# A nanobody against a Cohnella HTH LytTR-type domain-containing protein

The surface that the nanobody covered on its target, an HTH LytTR-type domain-containing protein from Cohnella, consisted mostly of loops, together with the end of a helix near the C-terminus. It mixed hydrophobic side chains with small polar residues and charges of both signs.

Target sequence: MNVALQEKNVYEDFEPRQDTLFFKVGAHGLISFHGRNYNIKKRLSADERNNLITDSATFFRVSSDCYVNVKNISVIGDHDIFFGDTSKRLSCSQRKQQMIRQMLDK

Starting nanobody: EVQLVESGGGLVQPGRSLTLSCAASGFTIRRVYMGWYRQAPGKQRELVAAIFFKFTNYADSVKGRFTISRDNAKNSIYLQMNSLRPEDTALYYCARAQYEGGRIAFVWGQGTQVTVSS

Backbone model:
């Protein structure tokens, strides 16, 4: 459990739907959120986790444990998805990239 | 040949509005990242606003005051700048980012100057 001892808990100010580029679901409810300038791990309840992973208008599942925020995609390459100012990227299969492109065209 | 041509810059008083335009040629803007960037003297070029398909993104300093838009029929993007401040003074660039040859490639316009001063 990662708790800030003497400072405001920055995890409370993190807005997943706005700030996340992609997140990875780990064991025991631990979610790794990858933001533009932050990587934050949070333990979420099952209800909180399900609230995120079922938001299909925002998050698209690219692998068994990884969900991308389609609103923050900037460039789709041959084997990678790039986010924001293109400084961060994530590997993604061509089939998943085609599904994302179809989703974005709607 | 791919080109981006900005227009609409000028000298304006604080609190006024200005609309920047960027006409693209040599490619269709609908499915590519397009953005407005700015660079003030002595500072690094920074993102102002971007559009990719239906989604927009803004720098915190301009949220609520600036609006990016796209007209696919005119193959152009625009930046509506309201409530201008002296801090918005910069050379404004239109940009395209696309995956080419195994990397991200940017294409830049020549820029249009915006000066906000009394």
């Amino acid at each position: 459990m990662n708790v800030a001892l003497q400072e405001k808990n920055v995890y409370e100010d993190f807005e997943p739907r706005q700030d996340t580029l992609f997140f990875k679901v780990g064991a025991h409810g631990l979610i790794s959120f990858h933001g533009r300038n932050y990587n934050i791990k949070k333990r979420l309840s099952a209800d909180e986790r399900n609230n995120l992973i079922t938001d299909s208008a925002t998050f698209f599942r690219v692998s068994s444990d990884c969900y991308v925020n389609v609103k923050n995609i900037s460039v789709i390459g041959d084997h990678d998805i790039f986010f924001g100012d293109t400084s961060k990227r994530l590997s993604c299969s061509q089939r998943k990239q085609q599904m994302i492109r179809q989703m974005l065209d709607k | 040949e791919v080109q981006l041509v900005e227009s609409g810059g000028g000298l304006v008083q604080p609190g006024r509005s200005l609309t920047l335009s960027c006409a693209a040629s040599g490619f269709t803007i609908r499915r590519v990242y397009m953005g407005w960037y700015r660079q003030a003297p002595g500072k690094q070029r920074e993102l102002v606003a971007a559009i990719f398909f239906k989604f927009t993104n803004y720098a915190d300093s301009v949220k609520g005051r600036f609006t990016i838009s796209r007209d696919n029929a005119k193959n152009s993007i625009y930046l509506q700048m309201n409530s201008l401040r002296p801090e918005d003074t910069a050379l404004y660039y239109c940009a395209r980012a696309q995956y080419e040859g195994g990397r991200i490639a940017f294409v830049w316009g020549q820029g249009t100057q915006v000066t906000v001063s009394s």

All structures and binding changes were computed rather than measured, with each outcome reflecting how a structure prediction model rated that variant's interface. Each round mutated the best design so far, called the parent, and was compared with it. Residues are numbered sequentially along each chain, not by an antibody scheme.

## CDR3 position 104 and the CDR2 loop

In round 1, the CDR3 mutation Ile104Glu was predicted to be harmful. It exchanged a hydrophobic side chain for an acidic one, but neither the starting design nor the variant could be placed reliably on the target, so no contact explained the result. The starting design remained the parent.

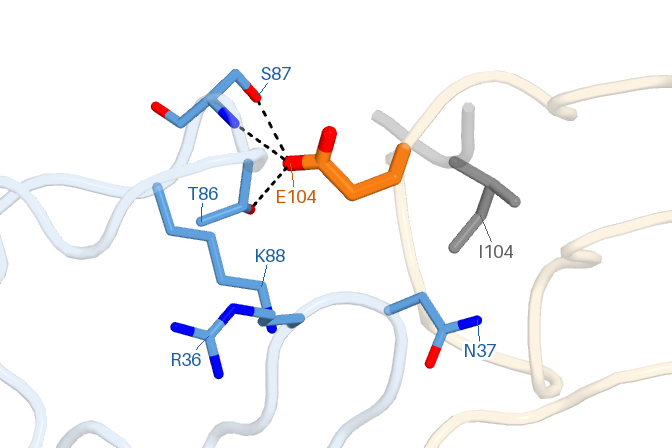
Ile104Glu, with the old binder laid onto the new pose, showing the old side chain in gray, the new one in orange and target Arg36, Asn37, Thr86, Ser87 and Lys88 in blue. The close-ups each come from a single predicted structure, whose polar contacts are dashed; the text follows the consensus of the predictions, so the two can differ.

Round 2 tried Phe53Leu in CDR2, which was also predicted to be harmful and was dropped. Leucine kept the position hydrophobic while giving up the aromatic ring. The binding mode was uncertain both before and after, so the loss could not be traced to a target residue.

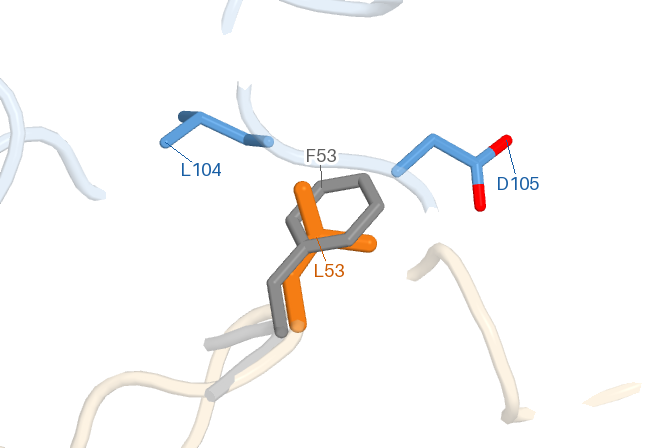
Phe53Leu with target Leu104 and Asp105.

Asn57Arg, the CDR2 mutation of round 3, was predicted to be helpful. The nanobody now took up a well-defined position, with its Arg57 lying against target Arg36. Two positive charges so close would ordinarily repel, although the flat guanidinium groups of arginines can stack, and such packing may have outweighed the repulsion. This variant became the parent.

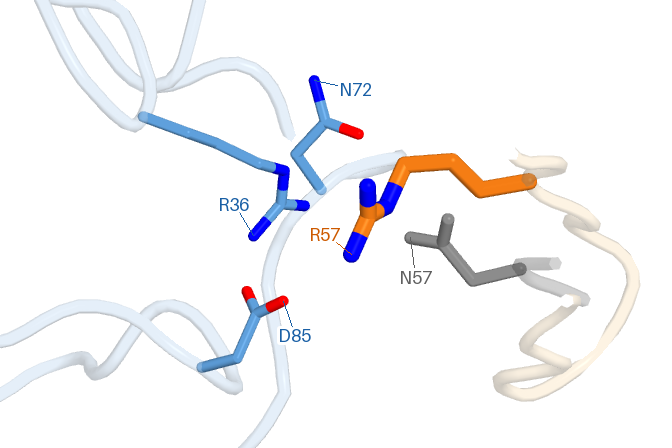
Asn57Arg with target Arg36, Asn72 and Asp85.

In round 4, Phe53Val was predicted to be very harmful and was not kept. The parent's Phe53 rested against target Leu104 and Asp105 at the helix end, whereas the valine variant had no dependable placement. A short, branched side chain probably could not cover the surface that the ring had reached.

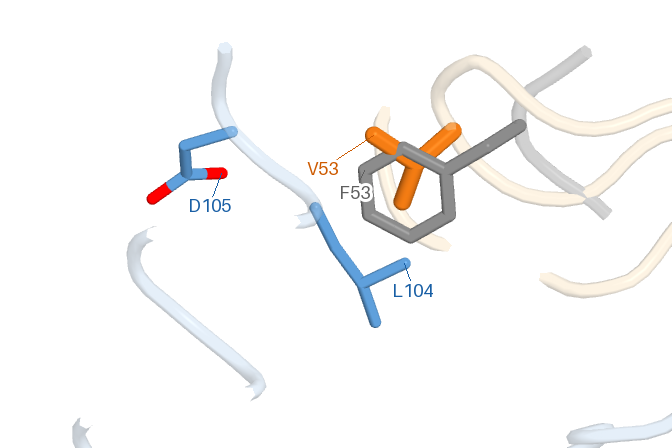
Phe53Val beside target Leu104 and Asp105.

## CDR1, facing target Ser74 and Asp105

Round 5 introduced Tyr33Arg, a CDR1 mutation predicted to be strongly harmful. The binder's Tyr33 had packed against target Ser74, and with arginine there the complex became uncertain. A flexible, charged side chain was plausibly a poor substitute for a flat ring against this uncharged loop residue. Tyr33 stayed.

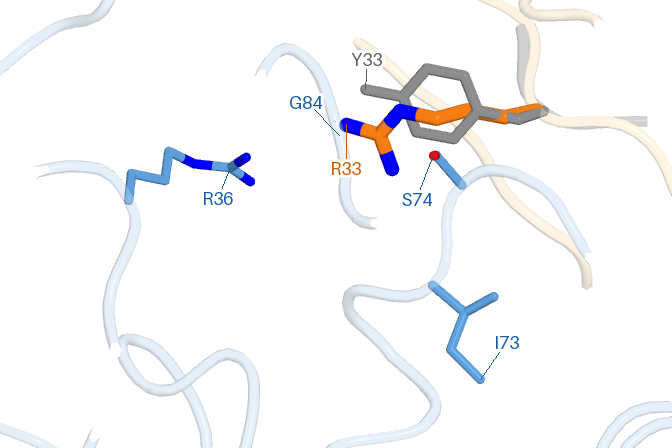
Tyr33Arg with target Arg36, Ile73, Ser74 and Gly84.

Round 6 combined Arg30Gly in CDR1 with Ile104Val in CDR3, and the pair was predicted to be helpful. Gly30 gave up a salt bridge to target Asp105 and made no lasting contact of its own. Val104 kept the isoleucine's packing against target Val75 and Phe82 but no longer reached Gly84. Elsewhere, the binder's Lys54 came to rest against target Lys106. A small shift in fit may have repaid the lost contacts, though neither mutation could be credited alone. Both were carried forward.

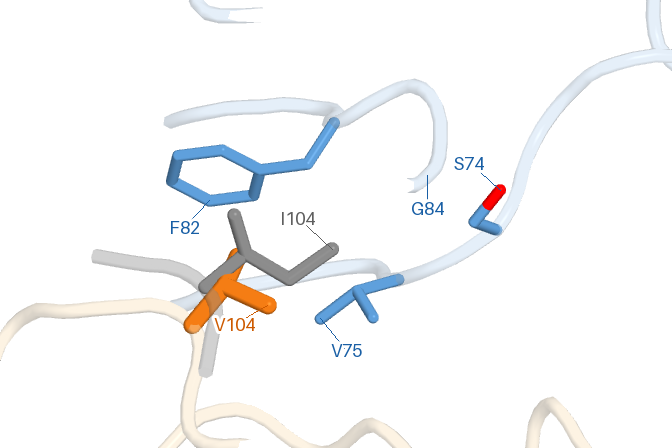
Ile104Val with target Ser74, Val75, Phe82 and Gly84.

Arg31Asn, in round 7, was predicted to be harmless, leaving the design about level with the parent. The binder's Arg31 had formed a salt bridge with target Asp105, which the shorter, neutral asparagine only grazed. That charge pair therefore seemed to contribute little, as is common for salt bridges open to water. With nothing gained, the parent kept Arg31.

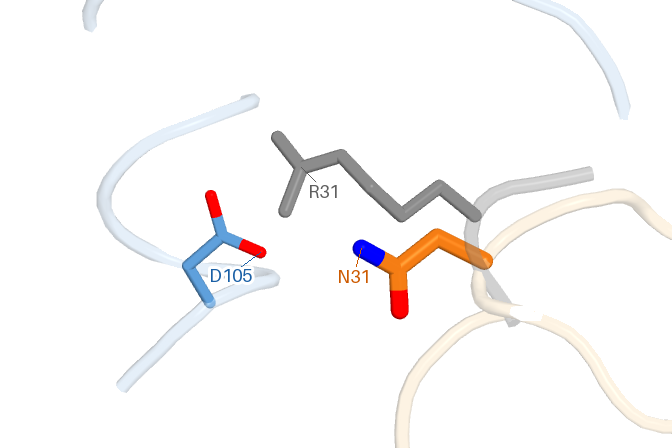
Arg31Asn beside target Asp105.

## CDR3 and CDR2 along the target's loops

In round 8, the CDR3 mutation Ala97Ile was predicted to be very harmful. Ala97 had made only glancing contact with target Val75, and the isoleucine variant could not be positioned with confidence. Although a larger hydrophobic group can fill a gap beside a valine, there was probably no room for one here. The alanine was retained.

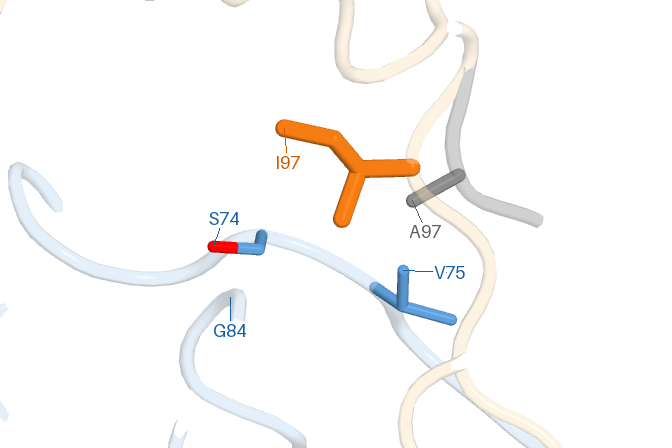
Ala97Ile, with the variant laid onto the parent's pose, near target Ser74, Val75 and Gly84.

Round 9 paired Tyr99Lys with Phe106Tyr, both in CDR3, and together they were predicted to be severely harmful. In the parent, Tyr99 lay across target Val75, Gly77, Asp78 and Phe82, while Phe106 covered target Gly84 and Asp85. The variant had no reliable binding mode. Losing the broad ring at 99 was the larger chemical change, but the added hydroxyl at 106 could also have mattered. Neither mutation was kept.

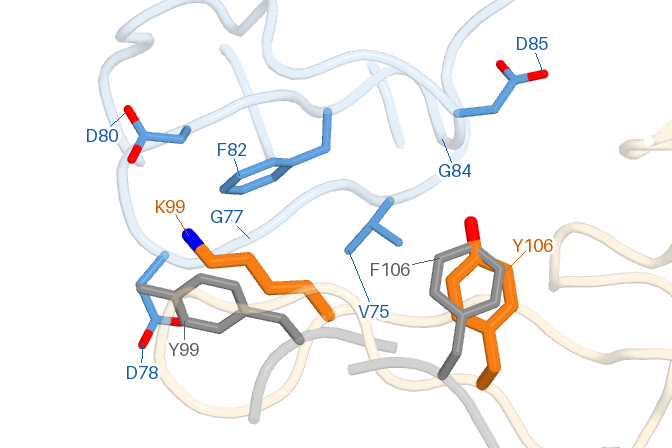
Tyr99Lys and Phe106Tyr with target Val75, Gly77, Asp78, Asp80, Phe82, Gly84 and Asp85.

Arg57Glu and Ala97Gln came together in round 10 and were predicted to be very harmful. The parent's Arg57 had leaned on target Arg36 and its Ala97 had brushed target Val75, but the variant's placement was too uncertain to show whether glutamate paired with Arg36. Crowding at 97 would be consistent with round 8, although the two effects could not be separated. The parent was unchanged.

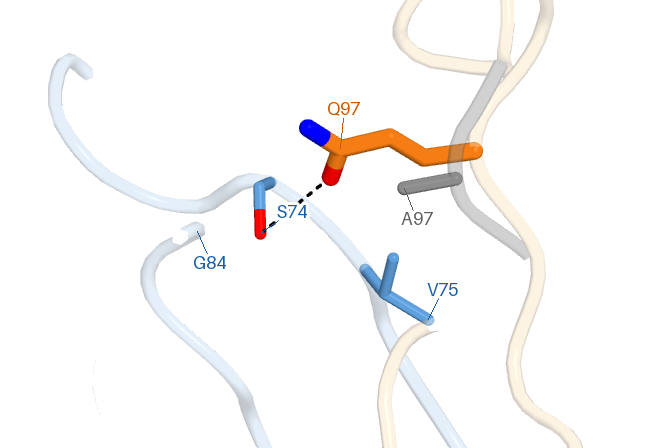
Ala97Gln with target Ser74, Val75 and Gly84.

Round 11 tested Val104Glu alone, and on this parent it was predicted to be strongly harmful. Val104 had sat against target Val75 and Phe82, while the glutamate variant gave no well-defined complex. A carboxylate beside hydrophobic residues can be costly unless it finds hydrogen-bond partners, which may have been the difficulty here. The mutation was set aside.

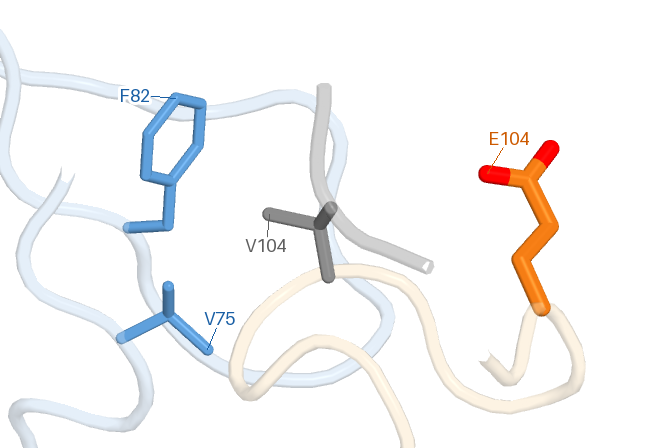
Val104Glu, with the variant laid onto the parent's pose, near target Val75 and Phe82.

In round 12, the CDR2 pair Phe55Val and Arg57Tyr was predicted to be harmful. Phe55 had spanned target Lys71 and Leu104, and valine reached only Lys71. Tyr57 lay against target Gly84, where the arginine had met Arg36. New packing also appeared between binder Tyr33 and target Val75, binder Leu47 and target Asp85, and binder Phe52 and target Ile76. These additions apparently did not make up for what was lost, though the cost could not be assigned to either mutation. Both were dropped.

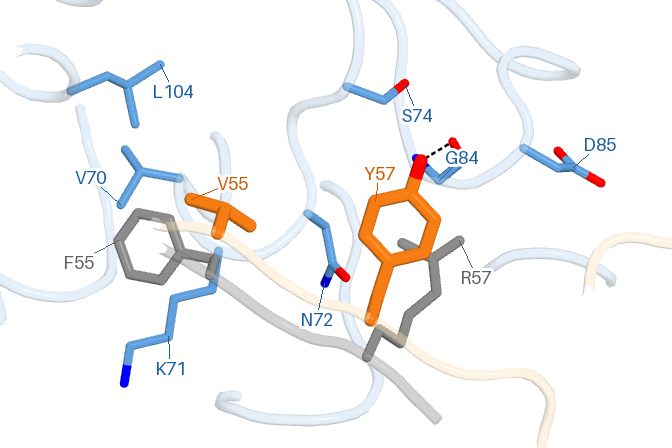
Phe55Val and Arg57Tyr with target Val70, Lys71, Asn72, Ser74, Gly84, Asp85 and Leu104.

Phe106Ser, in round 13, was predicted to be very harmful. It removed the CDR3 ring that had covered target Gly84 and Asp85, and the nanobody's position became doubtful. Glycine leaves the backbone open to a flat side chain, so the ring may have supplied packing, or support for CDR3 itself, that a small polar serine could not. Phe106 stayed.

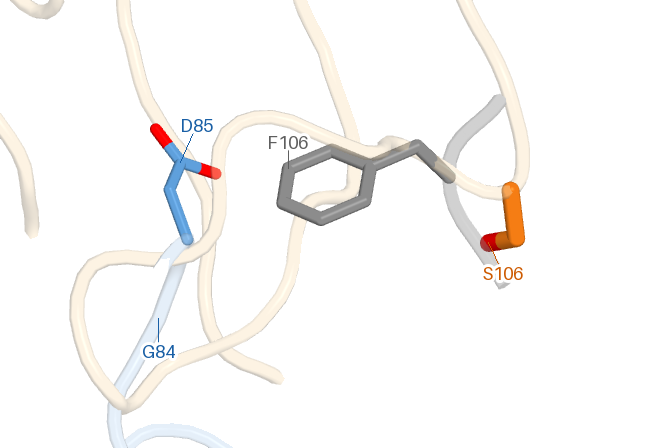
Phe106Ser, with the variant laid onto the parent's pose, near target Gly84 and Asp85.

## CDR2 at the helix end

Round 14 made the mutation Phe53Tyr, which was predicted to be helpful. Tyr53 packed against target Leu104 and Asp105 just as phenylalanine had, so the contacts did not explain the gain. Tyrosine preserved the ring, and its hydroxyl may have suited the partly polar surroundings. This variant became the parent.

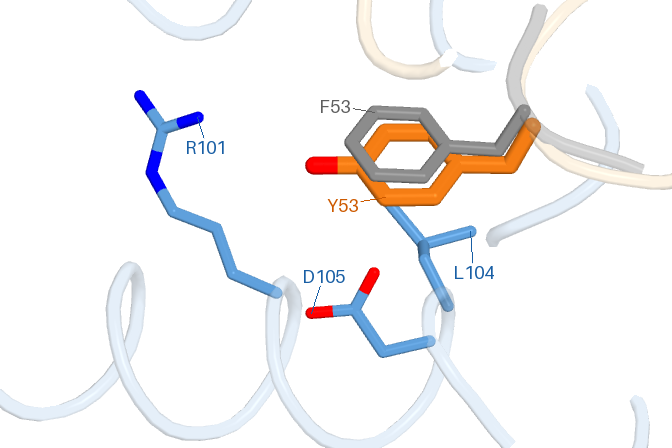
Phe53Tyr with target Arg101, Leu104 and Asp105.

In round 15, Tyr53Val was predicted to be severely harmful and was discarded. Valine still touched target Leu104 but no longer reached Asp105. Taken with the earlier leucine and valine variants, this suggested that binder position 53 needed the size and flat face of an aromatic ring, and that hydrophobic character alone was not enough.

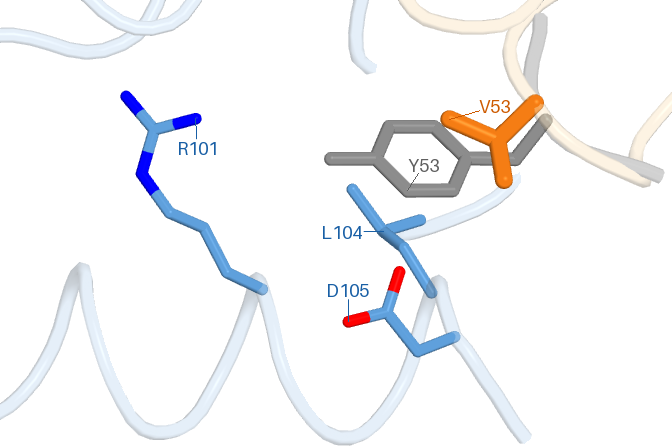
Tyr53Val with target Arg101, Leu104 and Asp105.

## CDR3 over target Val75 and Phe82

Tyr99Arg, the mutation of round 16, was predicted to be very harmful. Arginine formed a salt bridge with target Asp78 and still met Phe82, but it lost the tyrosine's packing against Val75 and Gly77. The binder's Lys54 also lost a hydrogen bond to the backbone of target Lys106. The new charge pair seemed a poor trade for the ring's broad coverage, in keeping with the lysine variant of round 9. Tyr99 was retained.

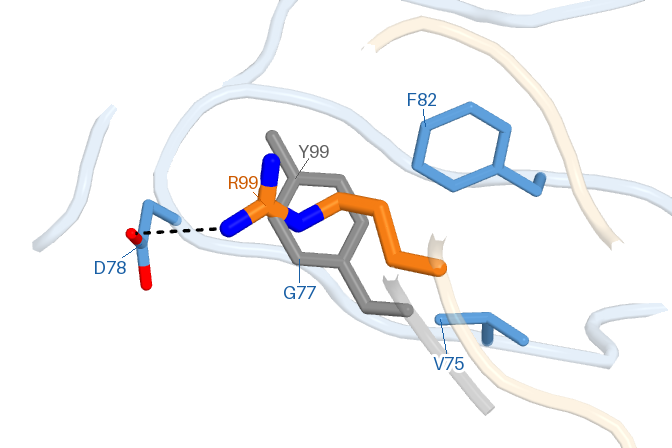
Tyr99Arg with target Val75, Gly77, Asp78 and Phe82.

Round 17 applied Val104Glu to the parent carrying Tyr53, and here it was predicted to be helpful. Glu104 kept the valine's packing against target Val75 and Phe82 and added hydrogen bonds to Ser74 and the backbone of Gly84. Target Asp85 gained a hydrogen bond and packing from the binder's framework residue Tyr37, as well as a salt bridge from binder Arg57. In exchange, binder Phe52 left target Ser74, binder Phe106 left target Gly84, and the backbone of binder Gly102 lost its hydrogen bond to target Arg89. The mutation was kept.

The same mutation had been predicted to be strongly harmful in round 11, on a parent that differed only in having Phe53, and the glutamate of round 1 had also accompanied Phe53. Tyr53 may have favored an arrangement in which the carboxylate found partners, although the contacts did not show how.

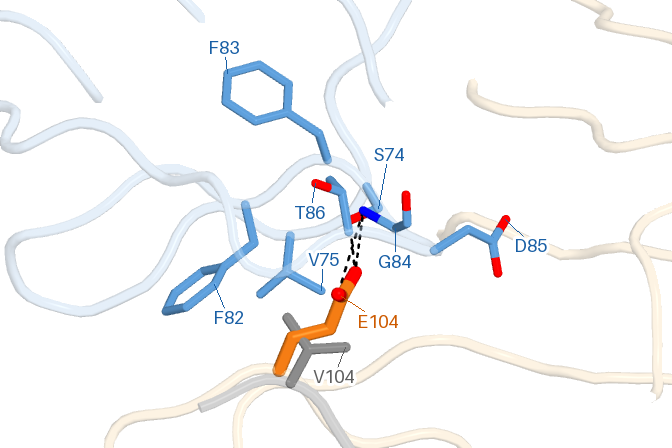
Val104Glu with target Ser74, Val75, Phe82, Phe83, Gly84, Asp85 and Thr86.

## The whole interface

The best design was that of round 17, which differed from the start by Arg30Gly, Phe53Tyr, Asn57Arg and Ile104Glu. It ranked far above the start in predicted binding, and its interface was modelled with confidence.

Best design: EVQLVESGGGLVQPGRSLTLSCAASGFTIGRVYMGWYRQAPGKQRELVAAIFYKFTRYADSVKGRFTISRDNAKNSIYLQMNSLRPEDTALYYCARAQYEGGREAFVWGQGTQVTVSS

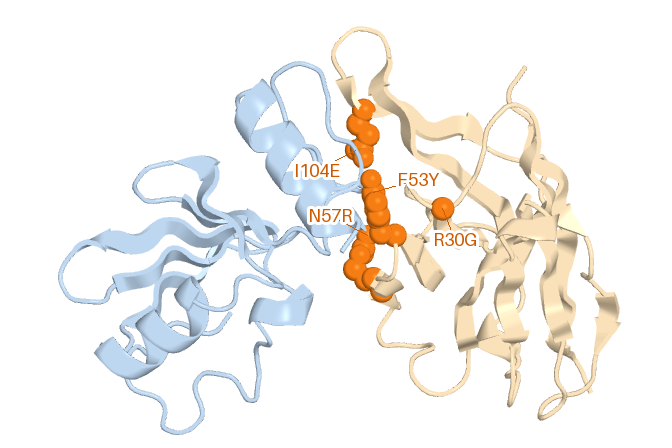
The whole final complex, with the target in pale blue, the binder in pale orange and the side chains that differ from the start as orange spheres.

The predictions favored a binder that laid aromatic rings over both the loops and the helix end. On the loops, binder Tyr99 covered target Val75, Gly77, Asp78 and Phe82, and binder Tyr33 met target Ser74. At the helix end, binder position 53 did best as tyrosine, while binder Phe52 and Phe55 linked target Leu104 to Ile73 and Lys71, respectively. Phenylalanine was also much preferred to serine at binder position 106.

Among the polar residues, the predictions favored arginine at binder position 57, against target Arg36 and Asp85, with binder Tyr37 also engaging Asp85. Binder position 104 called for a side chain that packed against target Val75 and Phe82, and glutamate was favored there only alongside Tyr53, where it also made hydrogen bonds. The salt bridges from CDR1 to target Asp105 appeared dispensable. The changes to avoid, by these predictions, were enlarging binder Ala97 and replacing the interface rings with small or positively charged side chains, even when the replacement offered a salt bridge.